# Side-chain replacements in a nanobody directed at 5-formyltetrahydrofolate cyclo-ligase

Target, 5-formyltetrahydrofolate cyclo-ligase from *Corynebacterium*: MVMQPDSANPAAQKSQQRADFSARRKAMSPADRDTANRAILAYVEQLLHSTQAQRVAAYVPGALEPGGPELVEFLHQRCAELWLPCCLPKGVLQWGQYASPATLRPGRYNIPEPPAPYYPSSILEELDLIFVPALAASAKGIRLGKGAGFYDRALEGITTATALLLFQHEYPQDIATEAHDAGCDWTITPDKLWPNECRIFLP

Starting binder, a 113-residue nanobody (VHH): QVQLVESGGGLVQPGRSLRLSCAASGYIVSFLRNAWYRQAPGKQRELVASIGPAGTTEYADSVKGRFTISRDNGKNTVYLQMNSLKPEDTAVYYCNVRGSGYWGQGTQVTVSS

Folding the sequences together gives this model.
């Protein structure tokens, strides 16, 4: 890994970190990924039970993402409502309810999306728990996303409990920060369900 | 079903203490962020204190050093210890689970000589 000359530039540091973590995910064997994802789902079930979450938002994992191909159906079978994102231009998300695999439609970024009706991200405040995608996170739950800003915008002003799903080596990490970001409440890795040291009063 | 029941409010003189309790059911208090809010007459509801799953606590500047949020996981209860009470602390105090939309009915705290 080659660092760029200006290490005081958080945007450049984040870009380098994204490249490094993405490459490591690509290098994981399918067997190791499957084993990790099964362990992650066991902790997802523990979190759902302990919070009594019934109305949940999540993402549809790509082939290399934590949670794996079974995440959506796993949540659907355990929750009264499952909400999935729809990508709009300029990094904006809307949300629709998941009903079944047959109701998913091709999305803007080749991510399956739920059917209409769609709601703005303010609907997330009415839910019990949000599963948020990330490439890595700090012990304070500050996440490194893919860089398009979708979840930074979607979570602005949202107080609903949040959980990250990460592979073992993606947590905890020293994530370059540009502002006082609110951290996610939980991180799930294959080894543990981690409570993050997040804060809510920071300006 | 999440339920939150506040108790411990009352009328007290300035400089005295009260402890508020929030008995929770329907979730484990250590797994969600619990908070106390207050609403004074004619004012908007404001966040007073919170405690997160890792035990991290935060306080509004107006109460820092005087109020302490805590929890007892065995009793599934969240507390607000309020010391050195001032007339400005007069409000209805609400227990809340952040992001769940669940609120208690509130308990009145009145600080008056």
């Amino acid at each position: 890994m080659v660092m760029q000359p200006d290490s005081a530039n958080p945007a450049a540091q984040k870009s380098q970190q994204r490249a490094d973590f993405s490459a490591r995910r690509k290098a994981m064997s399918p067997a190791d990924r499957d084993t990790a994802n099964r362990a992650i789902l066991a902790y997802v079930e523990q979190l759902l039970h302990s919070t009594q979450a019934q109305r949940v938002a999540a993402y549809v994992p790509g082939a290399l993402e934590p949670g794996g191909p079974e995440l959506v159906e796993f949540l659907h079978q355990r929750c009264a409502e499952l909400w999935l994102p729809c990508c709009l231009p300029k990094g904006v998300l809307q949300w629709g309810q998941y009903a079944s695999p047959a109701t998913l439609r091709p999305g803007r970024y080749n991510i399956p999306e739920p059917p209409a009706p769609y709601y703005p991200s303010s609907i997330l405040e009415e839910l019990d728990l949000i599963f948020v995608p990330a490439l890595a996170a700090s012990a304070k739950g500050i996440r490194l996303g893919k860089g398009a800003g979708f979840y930074d915008r979607a979570l602005e002003g949202i107080t609903t409990a949040t959980a990250l799903l990460l592979f073992q080596h993606e947590y905890p990490q020293d994530i370059a920060t540009e502002a006082h970001d609110a951290g996610c409440d939980w991180t799930i890795t294959p080894d543990k369900l981690w409570p993050n040291e997040c804060r809510i009063f920071l300006p | 079903q999440v339920q939150l029941v506040e108790s411990g409010g009352g009328l007290v003189q300035p400089g005295r203490s009260l402890r508020l309790s929030c008995a929770a059911s329907g979730y484990i208090v250590s797994f969600l962020r619990n908070a106390w809010y207050r609403q004074a007459p004619g004012k908007q509801r404001e966040l007073v204190a919170s405690i997160g799953p890792a035990g991290t606590t935060e306080y509004a500047d107006s109460v820092k050093g005087r109020f302490t949020i805590s929890r007892d996981n065995g009793k599934n209860t969240v507390y607000l210890q309020m010391n050195s009470l001032k007339p400005e602390d007069t409000a209805v105090y609400y227990c809340n689970v952040r992001g769940s939309g669940y609120w208690g009915q509130g308990t009145q705290v009145t600080v008056s000589s």

The starting binder sets CDR1 against a target helix carrying S50 and T51 and a neighbouring strand carrying W186. CDR2 runs from target W186 along the C-terminal loop around I200, and CDR3 meets the loop containing target T159. All structures here are computed models, and the binding outcomes are predictions drawn from them, not measurements.

Numbering is sequential along each chain and follows no antibody scheme. Replacements are always in the binder, and each variant is compared with the parent sequence, the best design up to that point.

## CDR1, CDR3 and their surroundings

The first variant is F31M/L32H/T56Y/E58V. Binder F31 rests on target S50 and W186, L32 lies on target T51, T56 grazes the target's C-terminal loop, and E58 hydrogen-bonds to the backbone of target I200. We would expect binding to be far weaker than the parent's. No reliable complex emerges, and the loss cannot be assigned to any one replacement.

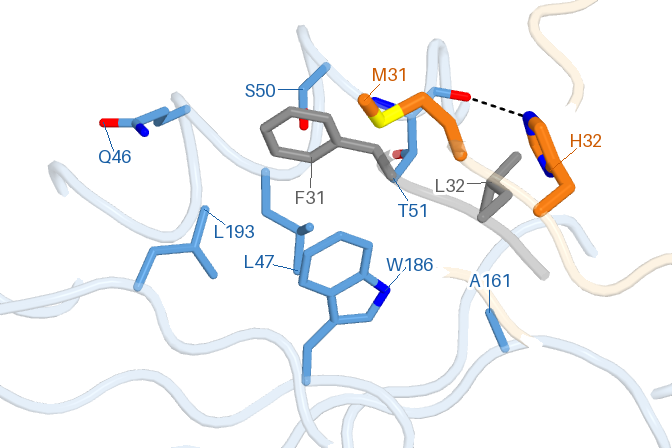
F31M and L32H near target S50, T51 and W186, with old side chains in gray, new ones in orange and target residues in blue. Here and below, any dashes link polar atoms that lie close in one sampled model; the description keeps to bonds found in a majority of the models.

S100R replaces a CDR3 serine that only brushes target L127. When it is introduced, predicted binding improves greatly. The arginine lies against target D128, forms a salt bridge with it and hydrogen-bonds to the backbone of target T51 and D128. Its length and positive charge probably let it engage polar groups beyond the reach of serine. S100R is carried forward.

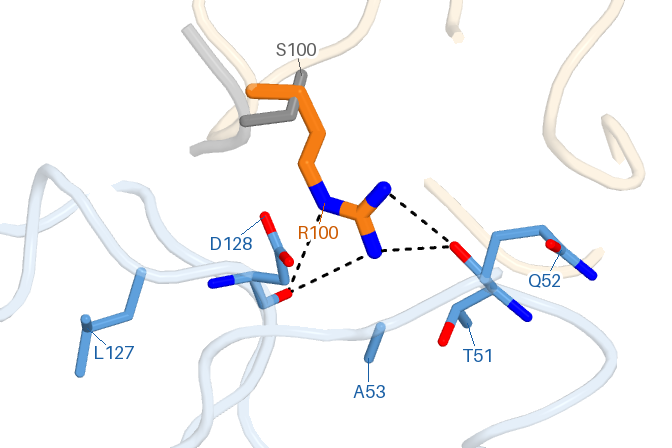
S100R with target T51, L127 and D128.

G26S/Y27F/S50R/R100G replaces that arginine along with binder Y27, which lies on target T51. Binder G26 and S50 make only glancing contact, with target T51/Q52 and I200 respectively. Interaction with the target is predicted to be strongly disfavoured, and the binder finds no well-defined placement. Glycine cannot supply the salt bridge, although the other replacements may also contribute.

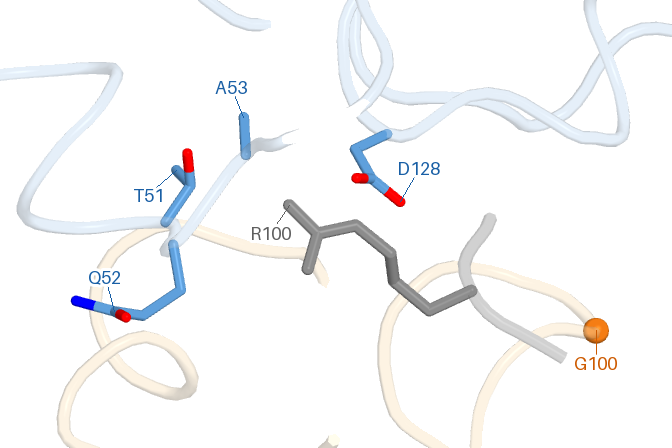
R100G with target T51 and D128, the variant superposed on the parent's pose.

## CDR2 and CDR3 between W186 and I200

P53D replaces a CDR2 proline that sits against target W186. The predicted effect on binding is strongly negative. No dependable pose is obtained, but the chemistry suggests a reason: a carboxylate here would face a largely nonpolar ring and lie near the like charge of target D185.

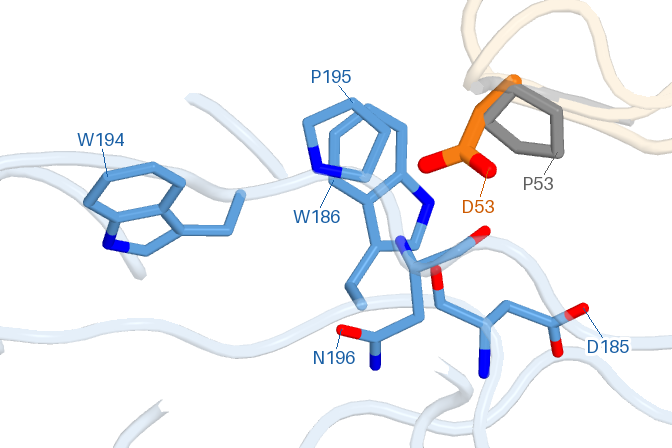
P53D with target D185, W186 and P195, the variant superposed on the parent's pose.

S50W enlarges a binder serine that just reaches target I200. For this variant, we would expect weaker binding than the parent's. The indole does contact I200, but the binder shifts. Binder R33 and E58 lose their hydrogen bonds to the backbone of target C198 and I200, while R33 and R98 gain salt bridges to target D185 and D128. The rigid ring may be too bulky to fit without displacing the binder.

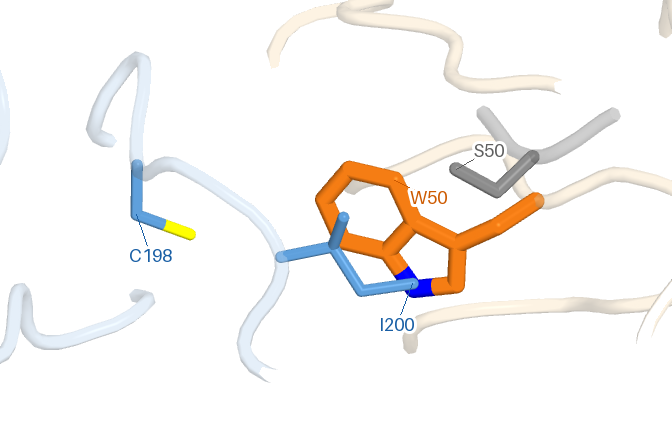
S50W with target C198 and I200.

In P53V/A54S/T56S/R100N, the binder residues replaced are P53 on target W186, A54 on target P195 and E197, the peripheral T56, and R100 at target D128. With these replacements, modelled binding declines sharply. V53 extends to target D185 and P195, and S54 and S56 hydrogen-bond to the backbone of target N196 and C198. N100, however, only skims target E125 and E126. The CDR2 gains plausibly fail to compensate for the missing arginine.

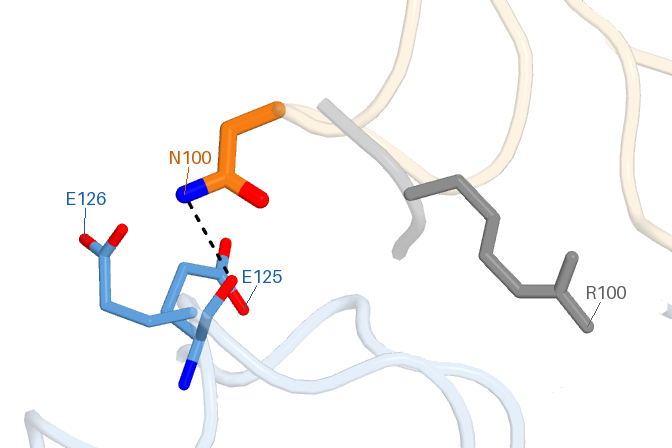
R100N with target E125 and E126, the parent superposed on the variant's pose.

S50V/P53I/R98H/R100L alters binder S50 near target I200, P53 on target W186, R98 on target T159 and I200, and R100 at target D128. Interaction is expected to be heavily disfavoured. V50 and I53 make nonpolar contacts, but H98 no longer reaches I200. L100 still touches D128, without the salt bridge or hydrogen bonds. This suggests that bulk alone is insufficient at position 100, although the variant does not isolate that change.

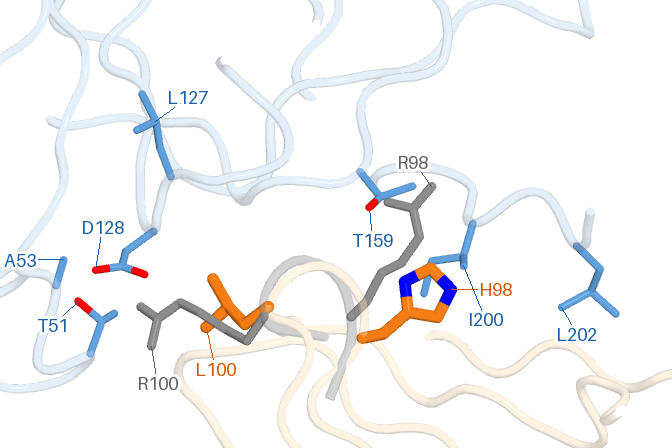
R100L and R98H with target T51, D128, T159 and I200.

## The patch around W186

F31W enlarges the binder phenylalanine that lies among target L47, S50 and W186. Its computed effect on binding is strongly negative. Tryptophan reaches further, to target T51 and L193, and keeps the backbone hydrogen bond to W186. However, binder I28 loses both its packing and its backbone-to-backbone hydrogen bond with target S50. The larger ring probably pushes this part of CDR1 off the helix, so a broader contact at one position costs the fit at another.

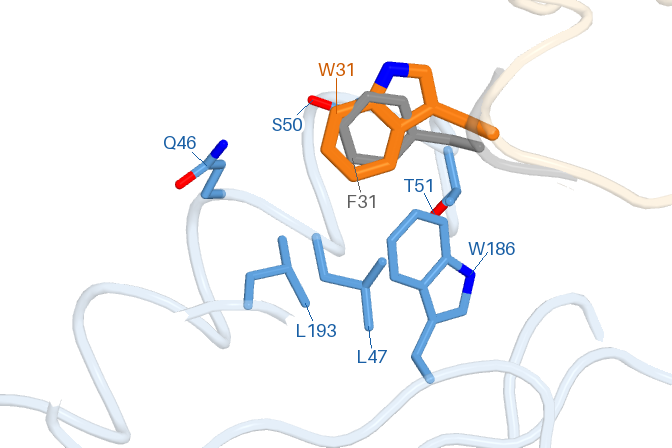
F31W with target L47, S50, T51, W186 and L193.

P53V replaces, on its own, the proline against target W186. We would expect binding on par with the parent's. Valine adds contact with target D185 and P195, and binder R33 exchanges its hydrogen bond to target C198 for a salt bridge to D185. Binder E58 and R98 lose some packing on the C-terminal loop, so gains and losses may cancel. The site appears to tolerate a small nonpolar side chain, but the parent is retained.

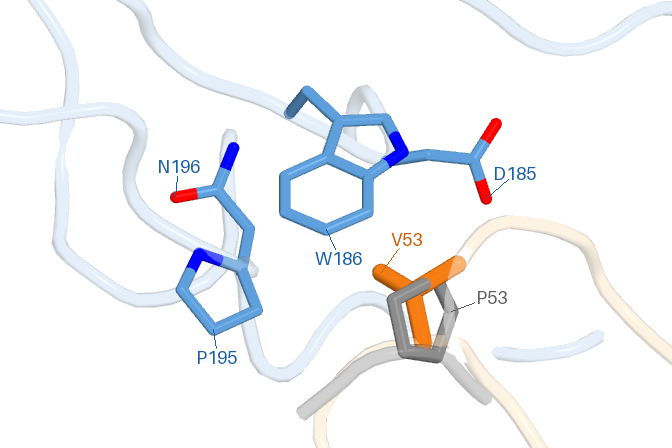
P53V with target D185, W186 and P195.

## The target's C-terminal loop

E58F replaces a glutamate that, in this parent, lies along target R199 and F201, forms a salt bridge with R199 and hydrogen-bonds to the I200 backbone. When it is introduced, predicted binding declines. The phenylalanine finds no persistent partner, and binder R98 loses contact with I200. Despite the hydrophobic residues nearby, this position seems better served by a polar side chain.

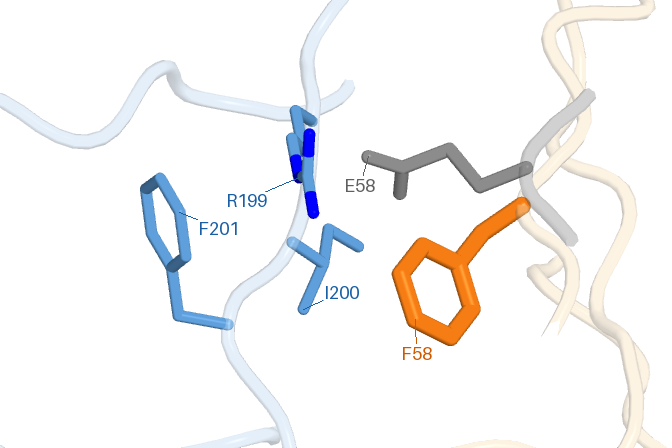
E58F with target R199, I200 and F201.

P53L/E58T/Y59W/R100W replaces the same glutamate, together with binder P53 on target W186, Y59 at the edge of target F201, and R100 at target D128. Interaction is predicted to be strongly disfavoured, and the complex cannot be modelled with confidence. Removing both charged side chains is a plausible cause, but their separate contributions are unresolved.

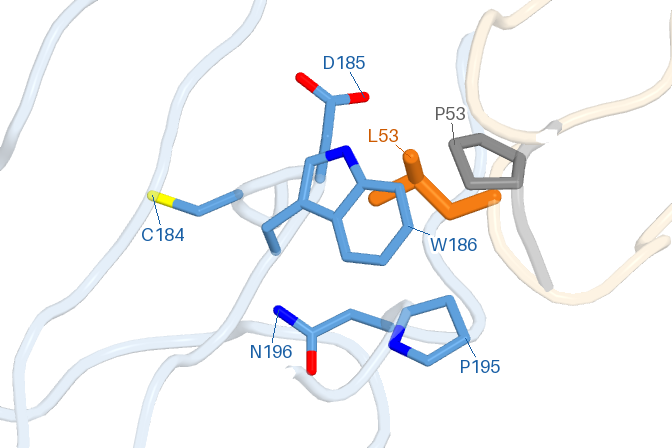
P53L with target D185, W186 and P195, the variant superposed on the parent's pose.

S50M returns to the binder serine that scarcely reaches target I200. The predicted effect on binding is positive. Methionine settles against I200, while binder R33 leaves target C198 and I200 for a salt bridge with target D185. That bridge also appears with S50W and P53V, so it is unlikely to explain the gain alone. More probably, the flexible methionine covers I200 without the displacement that tryptophan causes. S50M joins S100R in the parent.

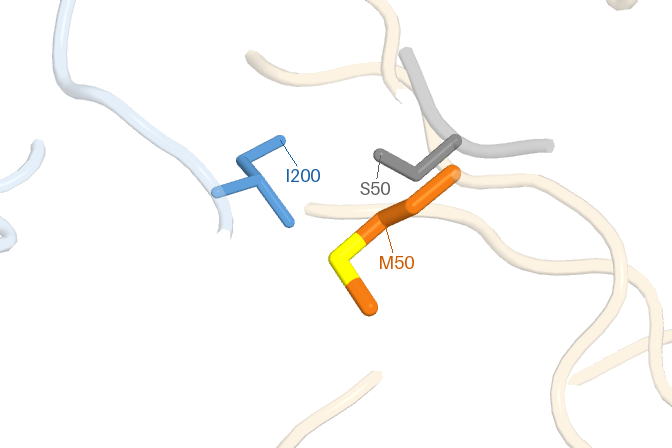
S50M with target I200.

## CDR1 and the flanks of CDR2

Y27L/R33G/Y59M/R98L alters binder Y27 on target T51, R33 paired with target D185, Y59 at the margin of target L202, and R98 on target T159. We would expect much weaker binding than the parent's. The model yields no credible placement. Loss of the R33 salt bridge may matter, though it is confounded with the other changes.

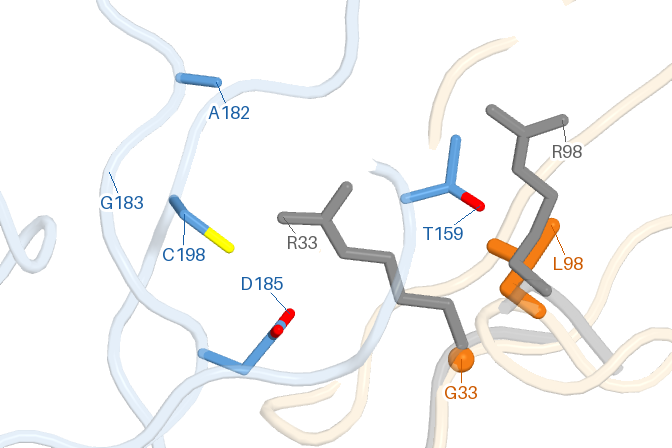
R33G and R98L with target T159 and D185, the variant superposed on the parent's pose.

F31M replaces only the phenylalanine, which now contacts target L47, S50, T51, W186 and L193. With this replacement, computed binding falls steeply. Methionine keeps S50, W186 and the backbone hydrogen bond, but loses L47, T51 and L193. Taken with F31W, this suggests a closely fitted site that methionine underfills and tryptophan crowds.

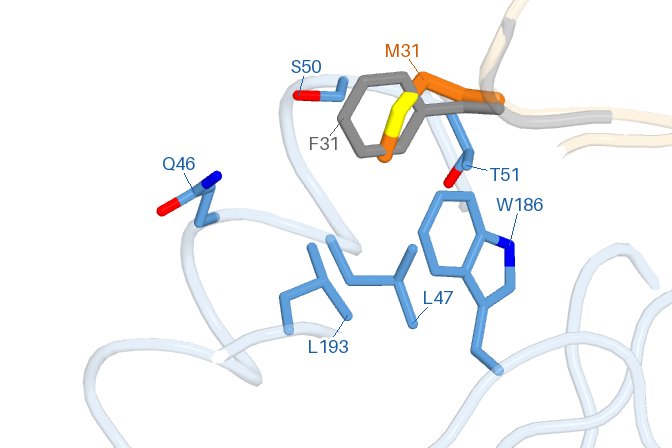
F31M with target L47, S50, T51, W186 and L193.

Y59R changes a binder tyrosine that only grazes target L202. Interaction is predicted to be disfavoured. The arginine is equally peripheral, so local contacts do not explain the result. Elsewhere, binder T56 gains a hydrogen bond to target C198, but R100 loses its packing on target D128 and its hydrogen bonds to the T51 and D128 backbone. The cost may therefore be indirect.

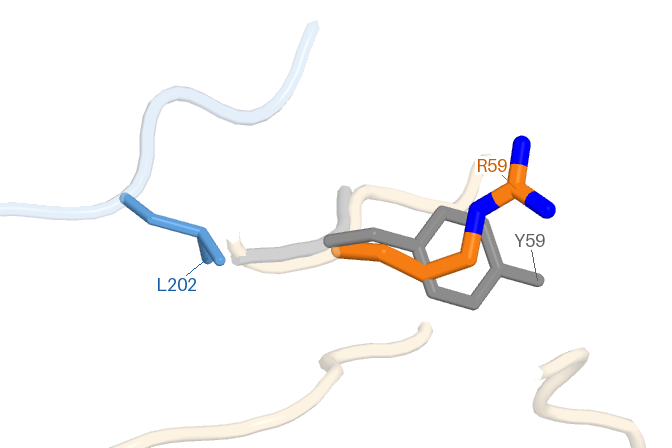
Y59R with target L202, the parent superposed on the variant's pose.

G26R/I28L/E58R/Y59S replaces binder I28, which lies on target S50 and pairs with its backbone, and E58, now against target I200 and L202. G26 and Y59 sit at the fringes of target Q52 and L202. When these are introduced, predicted binding drops markedly, and no stable pose is identified. Reversing the charge at position 58 near target R199 could contribute, as could disturbing CDR1 at the helix.

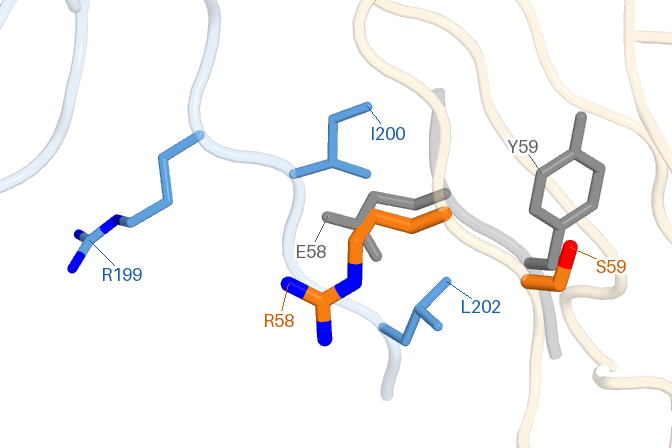
E58R and Y59S with target R199, I200 and L202.

N34H/P53V/T57S/Y59R combines changes at binder P53, on target W186, and Y59, near target L202, with changes at N34 and T57, which have no lasting target contact. We would expect stronger binding than the parent's. V53 spans target D185, W186 and P195, and binder R33 gains a hydrogen bond to the target T159 backbone. H34 makes no steady contact, while S57 and R59 only brush the target. Alone, P53V is predicted to be neutral in an earlier parent and Y59R unfavourable in this one, so no single replacement can take the credit. The whole set is carried forward.

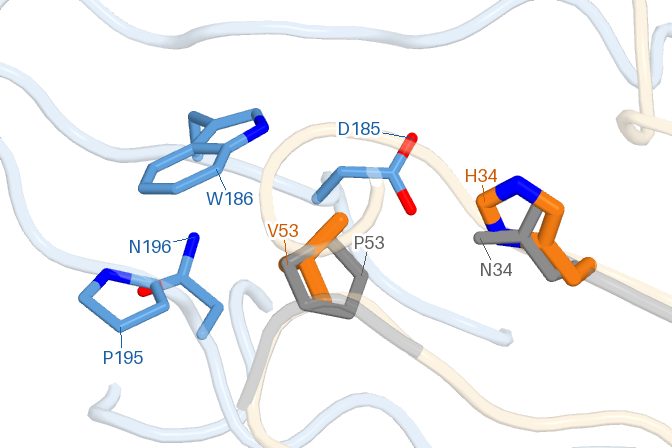
P53V and N34H with target D185, W186 and P195.

## The resulting interface

The best design overall carries N34H/S50M/P53V/T57S/Y59R/S100R. Its interface is modelled with confidence, and it is predicted to bind far better than the starting nanobody.

Final sequence: QVQLVESGGGLVQPGRSLRLSCAASGYIVSFLRHAWYRQAPGKQRELVAMIGVAGTSERADSVKGRFTISRDNGKNTVYLQMNSLKPEDTAVYYCNVRGRGYWGQGTQVTVSS

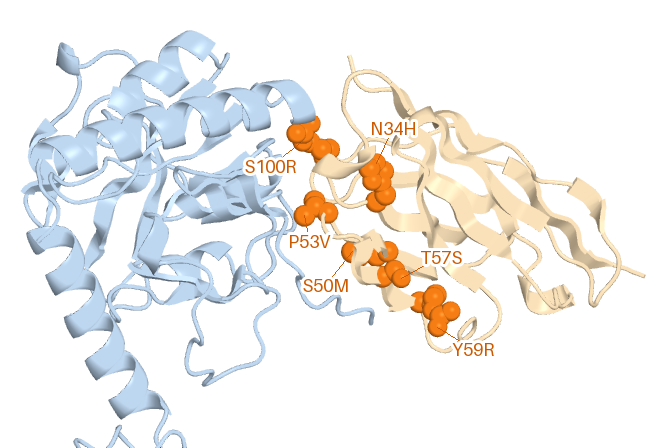
The final complex, with the target in pale blue, the binder in pale orange and side chains that differ from the start as orange spheres.

The predictions favour a binder with a closely fitted nonpolar contact and charged side chains around it. Position 31 is best filled by phenylalanine, between the target helix and W186, with I28 still paired to the backbone of target S50 and with Y27 and L32 on target T51. Position 100 favours arginine, which engages both the charge of target D128 and the nearby backbone. Binder R33 pairs with target D185 and R98 rests on target T159, although neither is varied alone.

In CDR2, the models favour a flexible hydrophobic methionine at position 50 over target I200, proline or valine at 53 against target W186, and retention of glutamate at 58 along the C-terminal loop. They argue against tryptophan at 31 or 50, methionine at 31, aspartate at 53 and phenylalanine at 58. Every variant that gives up R100 also fares much worse, though always alongside other changes. Added contacts are favoured only where the rest of the interface stays well seated.